# Fitting a minibinder to a MIP18 family-like domain

The binder covers a largely nonpolar surface where a loop runs beside a helical stretch of the target, a MIP18 family-like domain-containing protein from Chloroflexota. The binder has 85 residues and meets this surface with its strands and their connecting loops.

Target sequence: MNTRDVEQKLRHVIDPELGIDIVSLGLVYGIEVEGEDVHIAMTTTSPQCPMGEALVGMVESVLEYGERDGTTSVEVVFDPPWDVRMADMAALRQLGLVPR

Starting binder: SMSEEDKKKLEEILEKIKEAIKNDDDKKLMELAKEIKKLKNLEYSYHELNVEGDKYYVFIMPEPGPLVVAIQSIKTGEFKRFVVQ

The predicted pose of the binder on its target:
């Protein structure tokens, strides 16, 4: 499994409040694949977000689906703080924050 | 906070949600979301459900306004959102 495969799996994780996947929102800060092991650095829309634990659980679940032999580790970071402008252009249009 | 009686009702509704997911029954899912709305002192919560080996997350997002129940398939990324006024 390479970083592109990991990114595609992470697009199955949807922020339930915004209805947009965490990759498109810019919440995934880093993906590192070392052999069978996958390391994710991610954030939440705010440090007070009640969804943080759920999002981590979903990330772990999508990456462990299908019973692969490696480990998954997820680090939640808040530096730099997430800003909505980190979202990709399609996500920004879906949120109504840029013209079409 | 939710009473123990209402917590038990929620667990029963979640079991019915598993069956409705299995049957791809969106009408039943909306009916079950309406039953959740009737519970008192709902809090923001999420629940991991297993349906025939496939994992789902169910989100209960109460507000002073409408209740939102969202369901995500981990296997496919399918996302459904039910708004209860």
């Amino acid at each position: 499994m390479n970083t592109r495969d990991v990114e595609q799996k992470l697009r199955h994780v949807i922020d339930p409040e915004l209805g947009i996947d965490i990759v498109s929102l810019g919440l995934v800060y880093g993906i590192e694949v070392e052999g069978e092991d996958v390391h994710i650095a991610m954030t939440t829309t705010s440090p007070q977000c009640p969804m943080g634990e759920a999002l981590v659980g979903m990330v772990e679940s999508v990456l462990e689906y299908g019973e692969r032999d490696g480990t998954t580790s997820v680090e939640v970071v808040f530096d730099p703080p997430w800003d909505v402008r980190m979202a990709d252009m399609a996500a920004l249009r879906q949120l109504g924050l840029v013209p079409r | 906070s939710m009473s123990e009686e209402d917590k038990k009702k929620l667990e029963e509704i979640l079991e019915k949600i598993k069956e409705a997911i299995k049957n791809d029954d969106d009408k039943k899912l909306m009916e079950l979301a309406k039953e959740i709305k009737k519970l008192k002192n709902l809090e923001y919560s999420y629940h991991e459900l297993n349906v025939e080996g496939d994992k789902y997350y169910v989100f209960i997002m109460p507000e002073p306004g409408p209740l939102v129940v969202a369901i995500q398939s981990i296997k496919t990324g399918e996302f459904k959102r039910f708004v209860v006024q």

Every structure and effect described here comes from a computational prediction of the complex, not from measurement. Each variant is built on the running best and compared with it, beginning with the starting binder.

## 1. F79V

Binder F79, on the fourth strand, lies against target loop residues I14, P16 and G19. What happens with valine in its place?

Prediction: The variant binds more weakly and is set aside. Valine reaches only target I14. A short side chain branched close to the backbone may suit this spot poorly.

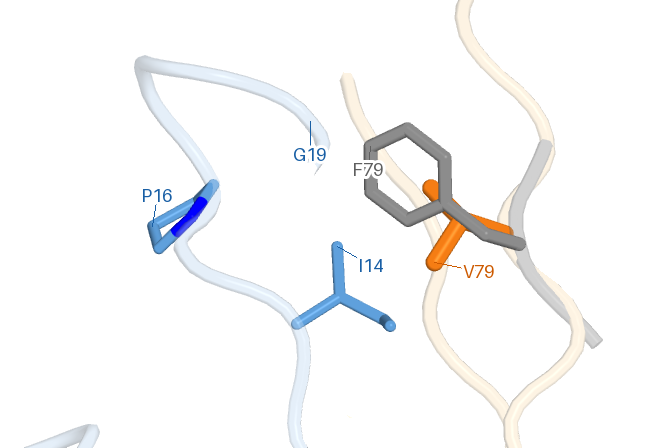
F79V beside target I14, P16 and G19, with the old side chain gray, the new one orange and target residues blue. Only one of the repeated predictions is pictured each time, with dashes for its possible hydrogen bonds; the discussion ignores those that don't recur across predictions.

## 2. I74S

Binder I74 sits in a loop, against M58, S61 and V62 of the target helix. How does serine fare here?

Prediction: Binding is expected to be far weaker, and the model finds no reliable placement for the binder. Small, polar serine probably leaves bare the hydrophobic patch that isoleucine covers.

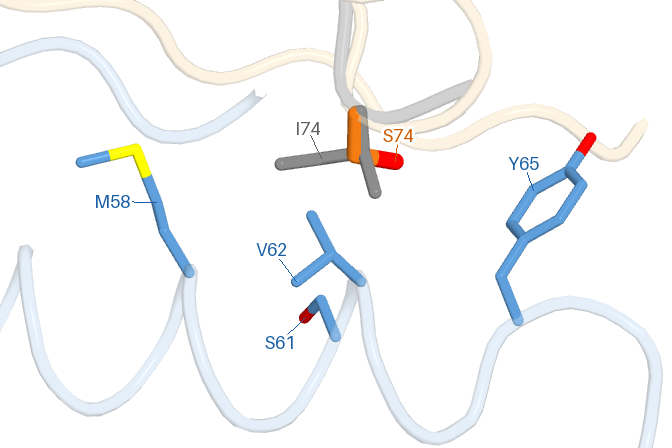
I74S, laid onto the earlier pose, near target M58, S61, V62 and Y65.

## 3. Y46L and Y57R

Binder Y46, on the first strand, touches target A54, while Y57, on the second, touches target M58. What follows from making them leucine and arginine?

Prediction: This pair binds much more weakly, with no dependable docking arrangement. Losing either ring could be responsible, as could putting a charge beside methionine.

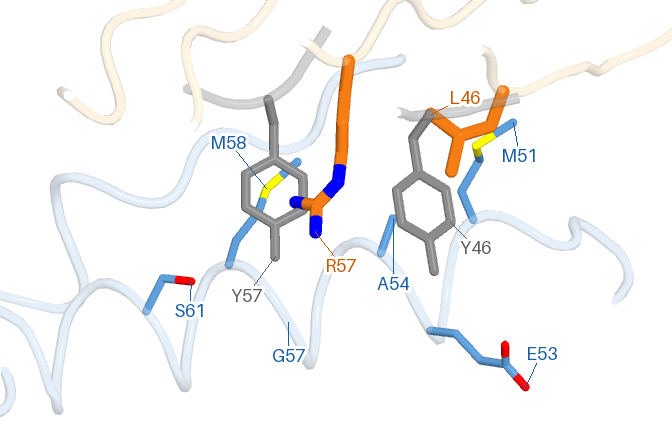
Y46L and Y57R near target A54, G57 and M58.

## 4. F59I and F79I

Binder F59, on the second strand, spans target P16, M51, A54 and M58, and F79 covers target I14, P16 and G19. What if both become isoleucine?

Prediction: The modelled complex is far weaker and its geometry uncertain. Isoleucine is hydrophobic but may lack the reach of a ring. The loss cannot be assigned to either position alone.

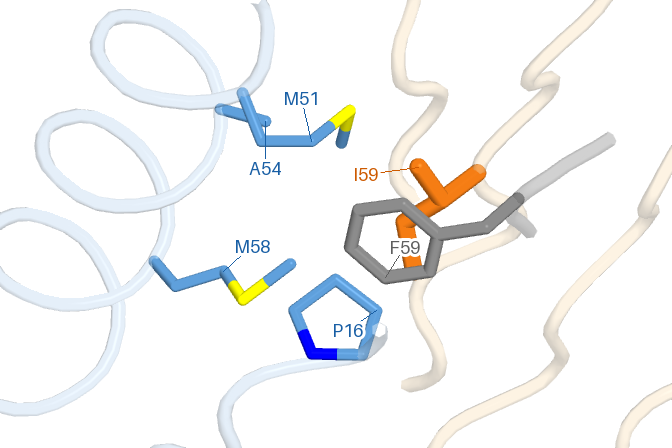
F59I near target P16, M51, A54 and M58.

## 5. F79Q

What does polar glutamine do in place of binder F79, which rests on target I14, P16 and G19?

Prediction: The variant binds about as tightly, so the running best stands. Glutamine only grazes target I14, D15, P16 and G19. Close aromatic packing seems dispensable here.

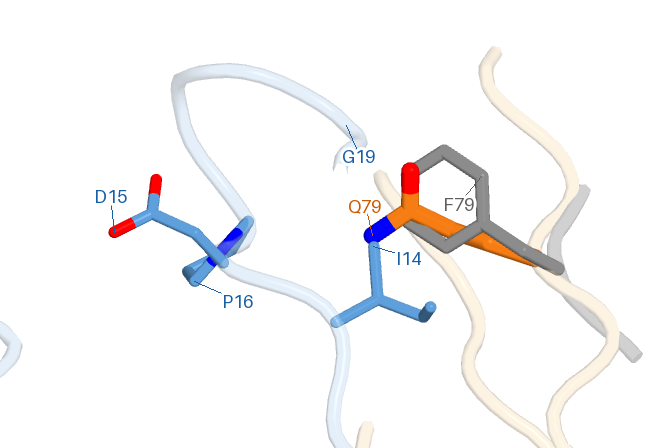
F79Q beside target I14, D15, P16 and G19.

## 6. F79L

Leucine now replaces the ring of binder F79 over target I14, P16 and G19. How does it compare?

Prediction: Binding is essentially unchanged, and F79 stays. Leucine contacts only target I14, just as valine does, so contacts do not explain their different outcomes. Extra length or the absence of β-branching, both shared with glutamine, may matter.

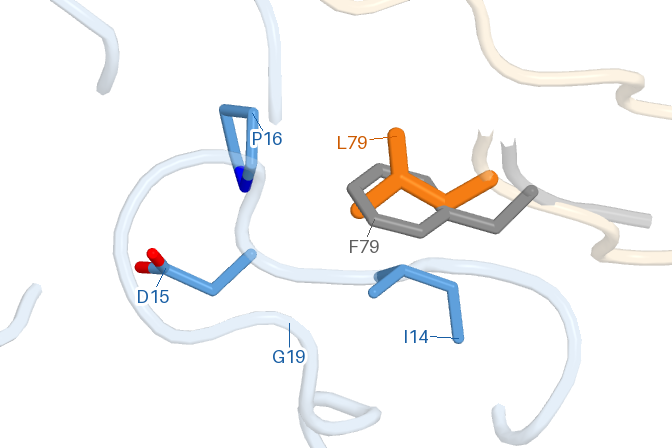
F79L beside target I14, D15, P16 and G19.

## 7. Y44W and F59Y

Binder loop residue Y44 touches target P50 and M51, and F59 touches target P16, M51, A54 and M58. What is the effect of enlarging both, to tryptophan and tyrosine?

Prediction: The variant is predicted to bind much more weakly. W44 retains the old contacts, but Y59 loses target M51 and A54. The added hydroxyl may fit this nonpolar site badly, although tryptophan could also contribute.

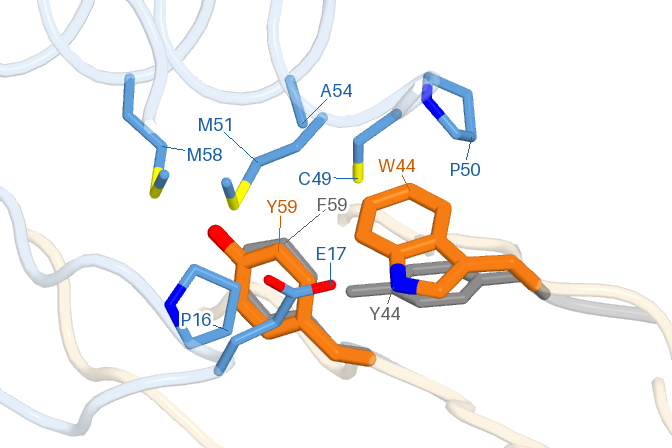
Y44W and F59Y near target P16, P50, M51, A54 and M58.

## 8. F59R and F79L

Binder F59, between target P16, M51, A54 and M58, becomes arginine, while F79, on the target loop, becomes leucine. What results?

Prediction: Computed binding weakens sharply, leaving no trustworthy pose. Since F79L alone is neutral, F59R is the likely cause. Burying a charge among nonpolar side chains is usually costly.

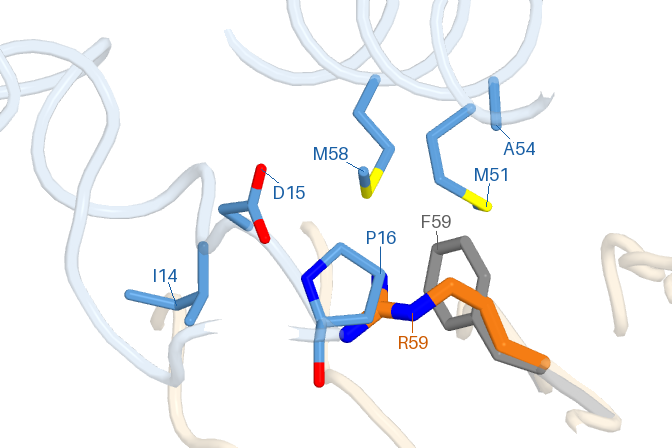
F59R, laid onto the earlier pose, near target P16, M51, A54 and M58.

## 9. Y46R

Binder Y46 lies against A54 of the target helix. How does arginine perform there?

Prediction: It binds far more weakly, and the model cannot settle on a placement. A flexible, charged chain is probably a poor substitute for a flat ring over alanine, even with the target's acidic E53 nearby.

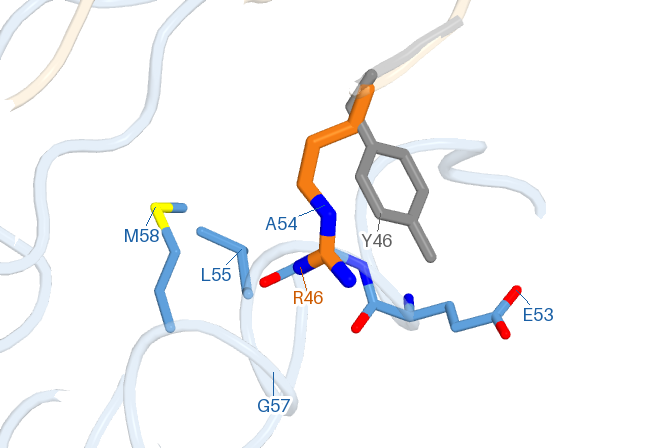
Y46R, laid onto the earlier pose, near target E53, A54 and M58.

## 10. K75E

Binder loop residue K75 leans on target Y65. What does reversing its charge do?

Prediction: Weaker binding is expected. Glutamate still touches target Y65, so no lost contact accounts for the result. Negative charge may be unwelcome beside the aromatic ring or on this acidic target generally.

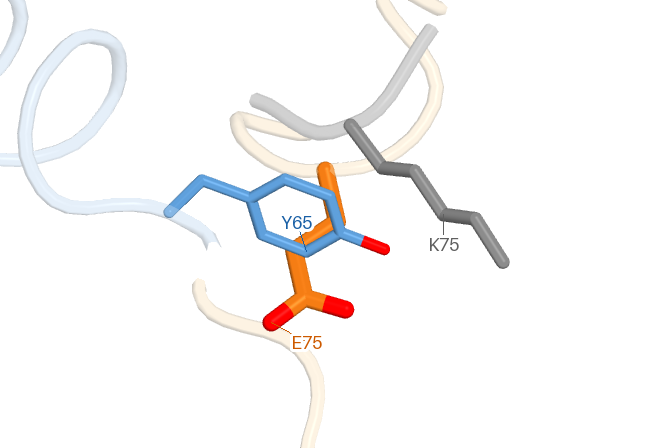
K75E beside target Y65.

## 11. Y44Q and M61K

Binder Y44 meets target P50 and M51, and binder M61, on the second strand, meets target P16. How do glutamine and lysine fare in their places?

Prediction: Together they bind much more weakly, without a credible docked structure. Both mutations put polar groups against nonpolar partners, so either could be responsible.

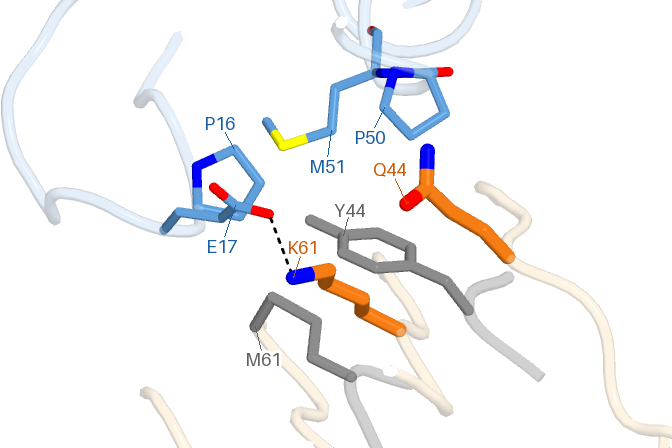
Y44Q and M61K near target P16, E17, P50 and M51.

## 12. M61Y

What happens when tyrosine replaces binder M61 against target P16?

Prediction: The variant is modelled to bind far more weakly. Tyrosine keeps target P16, adds contact with E17 and hydrogen bonds to its backbone, so the contacts do not explain the drop. A rigid ring may disturb a fit that flexible methionine allows.

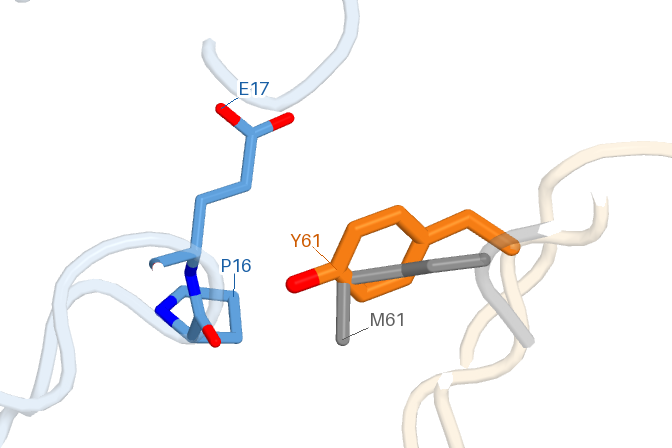
M61Y beside target P16 and E17.

## 13. A70L and Q72Y

On the binder's third strand, A70 just brushes target P16. Q72 hydrogen bonds to the backbone of target I14 and touches I14 and M58. What comes of leucine at 70 and tyrosine at 72?

Prediction: Binding falls steeply, and the predicted arrangement becomes unreliable. Added bulk at either position may crowd the target loop, and tyrosine also removes the hydrogen-bonding amide.

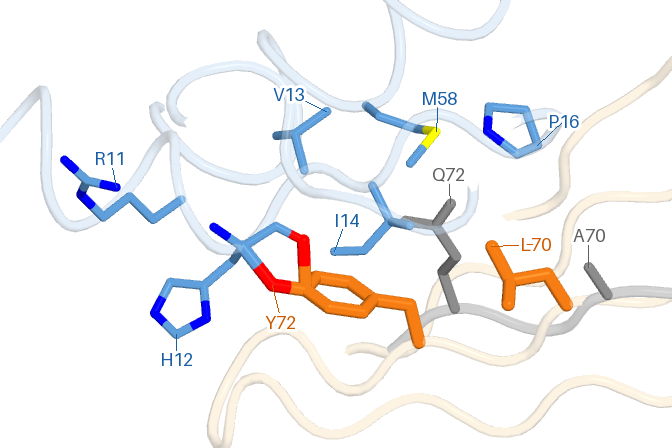
A70L and Q72Y near target H12, I14, P16 and M58.

## 14. Y57F

Binder Y57 rests on target M58. What does removing its hydroxyl do?

Prediction: The variant is predicted to bind more tightly and becomes the running best. Phenylalanine keeps target M58 and adds target G57. Glycine leaves the helix backbone exposed, and a wholly nonpolar ring may settle against it more easily.

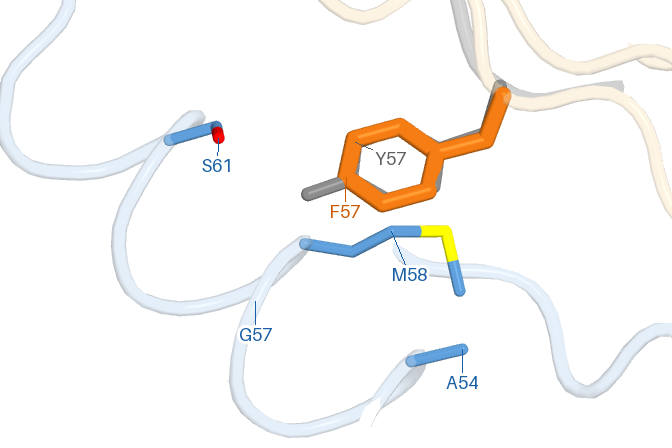
Y57F beside target A54, G57, M58 and S61.

## 15. K75F

How does phenylalanine compare with binder K75 as a partner for target Y65?

Prediction: The two bind about equally, so lysine remains. Phenylalanine also lies against target Y65. Positive charge appears unnecessary here, and a ring may simply stand in for lysine's hydrocarbon stem.

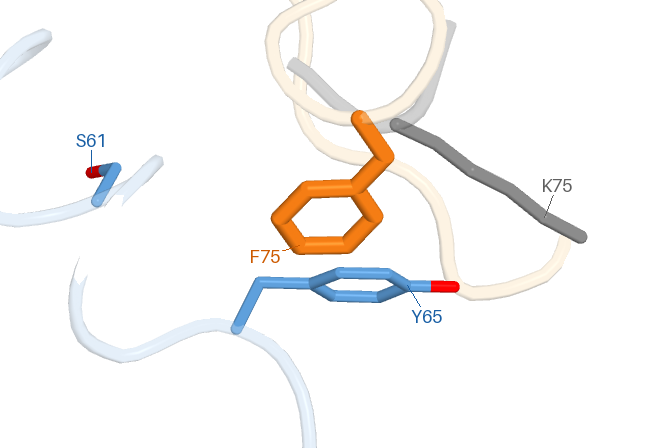
K75F beside target S61 and Y65.

## 16. S45L and K75R

Binder S45, on the first strand, makes glancing contact with target M51, and K75 touches target Y65. What if they become leucine and arginine?

Prediction: This combination binds more weakly and is not kept. L45 has no consistent target contact, while R75 stays on target Y65. These small contact changes do not reveal which mutation is responsible.

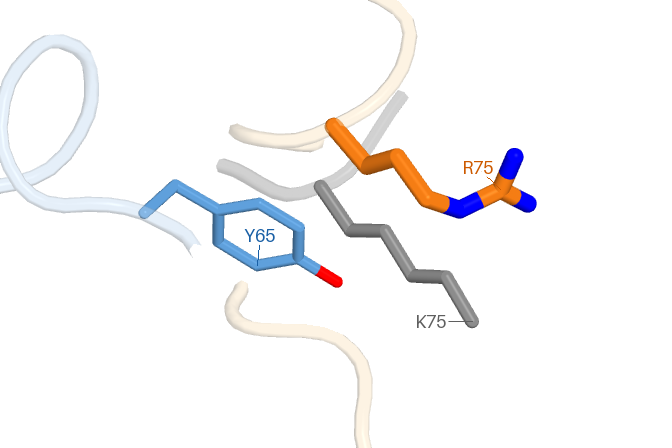
K75R beside target Y65.

## 17. D6E and A70T

Binder D6, in the first helix, has no consistent contact with the target, and A70 only skims target P16. What do glutamate and threonine bring?

Prediction: Tighter binding is expected, and both mutations enter the running best. T70 packs against target P16, and the backbone of binder K75 gains a hydrogen bond to target H12. E6 still makes no lasting contact. Threonine filling a small gap is a plausible explanation, but neither mutation is tested alone.

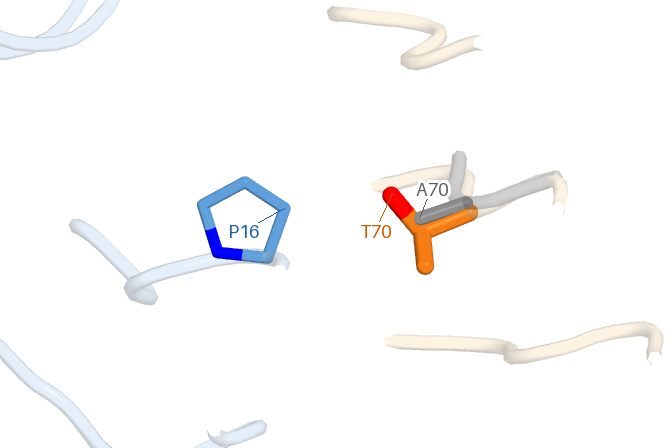
A70T beside target P16.

## 18. Q72F

Binder Q72 hydrogen bonds to the target I14 backbone and lies against target I14 and M58. How does phenylalanine do in that space?

Prediction: The variant binds far more weakly, and its position on the target is uncertain. The ring cannot supply the hydrogen bond and may be too bulky, which would also fit the result with tyrosine here.

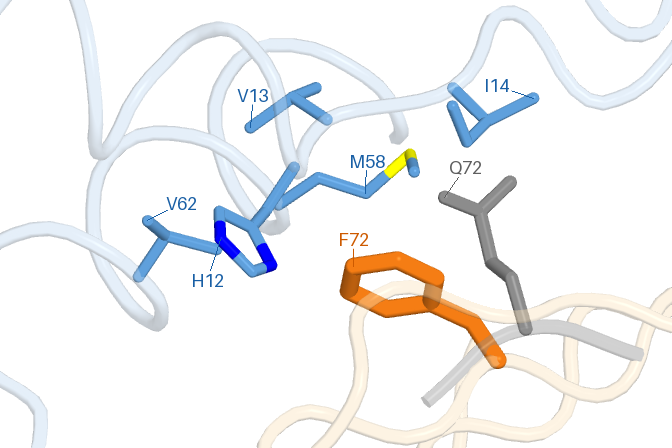
Q72F near target H12, I14 and M58.

## 19. Q72N

Asparagine is one methylene shorter than binder Q72, which touches target I14 and M58 and bonds to the I14 backbone. What does the shortening do?

Prediction: The variant is predicted to bind more tightly and becomes the running best. N72 hydrogen bonds to the backbone of target H12 and I14, still packing against I14 but leaving M58. The backbones of binder G53 and I74 gain hydrogen bonds to target Y65 and H12, respectively, while binder K55 loses its bond to target S61. The shorter amide probably lets the binder sit closer to the target loop.

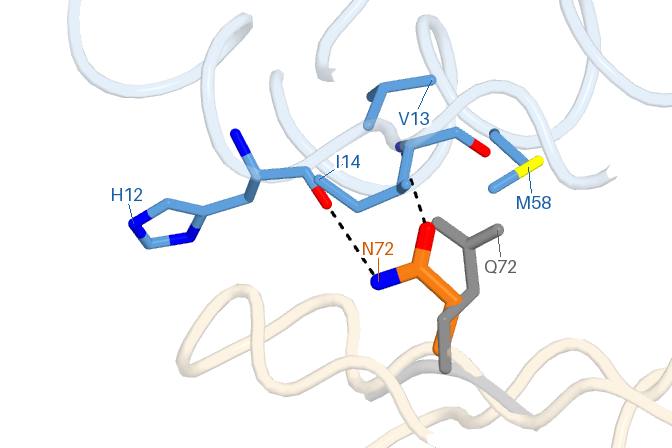
Q72N beside target H12, V13, I14 and M58.

## The resulting design

The overall best carries D6E, Y57F, A70T and Q72N. It is predicted to bind much more tightly than the starting binder, with a confidently modelled interface.

Final binder: SMSEEEKKKLEEILEKIKEAIKNDDDKKLMELAKEIKKLKNLEYSYHELNVEGDKYFVFIMPEPGPLVVTINSIKTGEFKRFVVQ

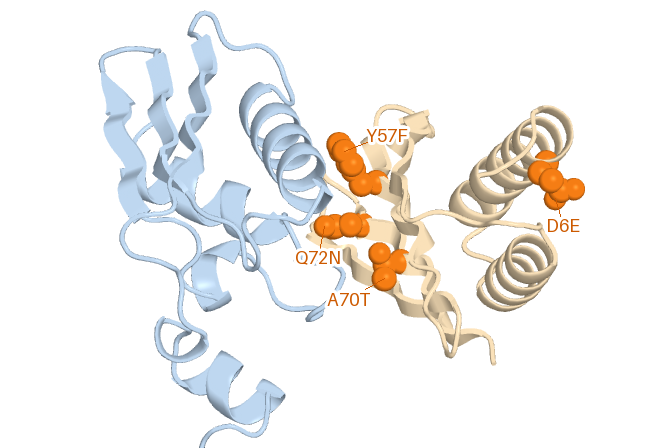
The final complex, with the target pale blue, the binder pale orange and side chains that differ from the start as orange spheres.

## What this target wants from a binder

The predictions favor nonpolar cover for the target's helical surface. Binder F59 bridges target P16, A54 and M58, F57 covers target G57 and M58, and I74 meets target M58, S61 and V62. Binder Y46 rests on target A54, while Y44 touches target M51 and, in the final model, hydrogen bonds to target E17. Binder positions 44 and 59 change only in paired mutations, so their individual requirements are less certain.

Against the target loop, the predictions favor modest side chains: a short amide at binder position 72 to bond with the backbone, methionine at 61 against target P16, and probably threonine at 70 beside it. The edges are more forgiving, with binder position 79 accepting phenylalanine, leucine or glutamine and position 75 accepting lysine or phenylalanine.

In the binder, the predictions argue against serine at 74, arginine at 46 and probably 59, aromatic rings at 61 or 72, valine at 79 and glutamate at 75. They favor side chains matched in size and polarity to their sites, since extra contacts alone do not ensure tighter modelled binding.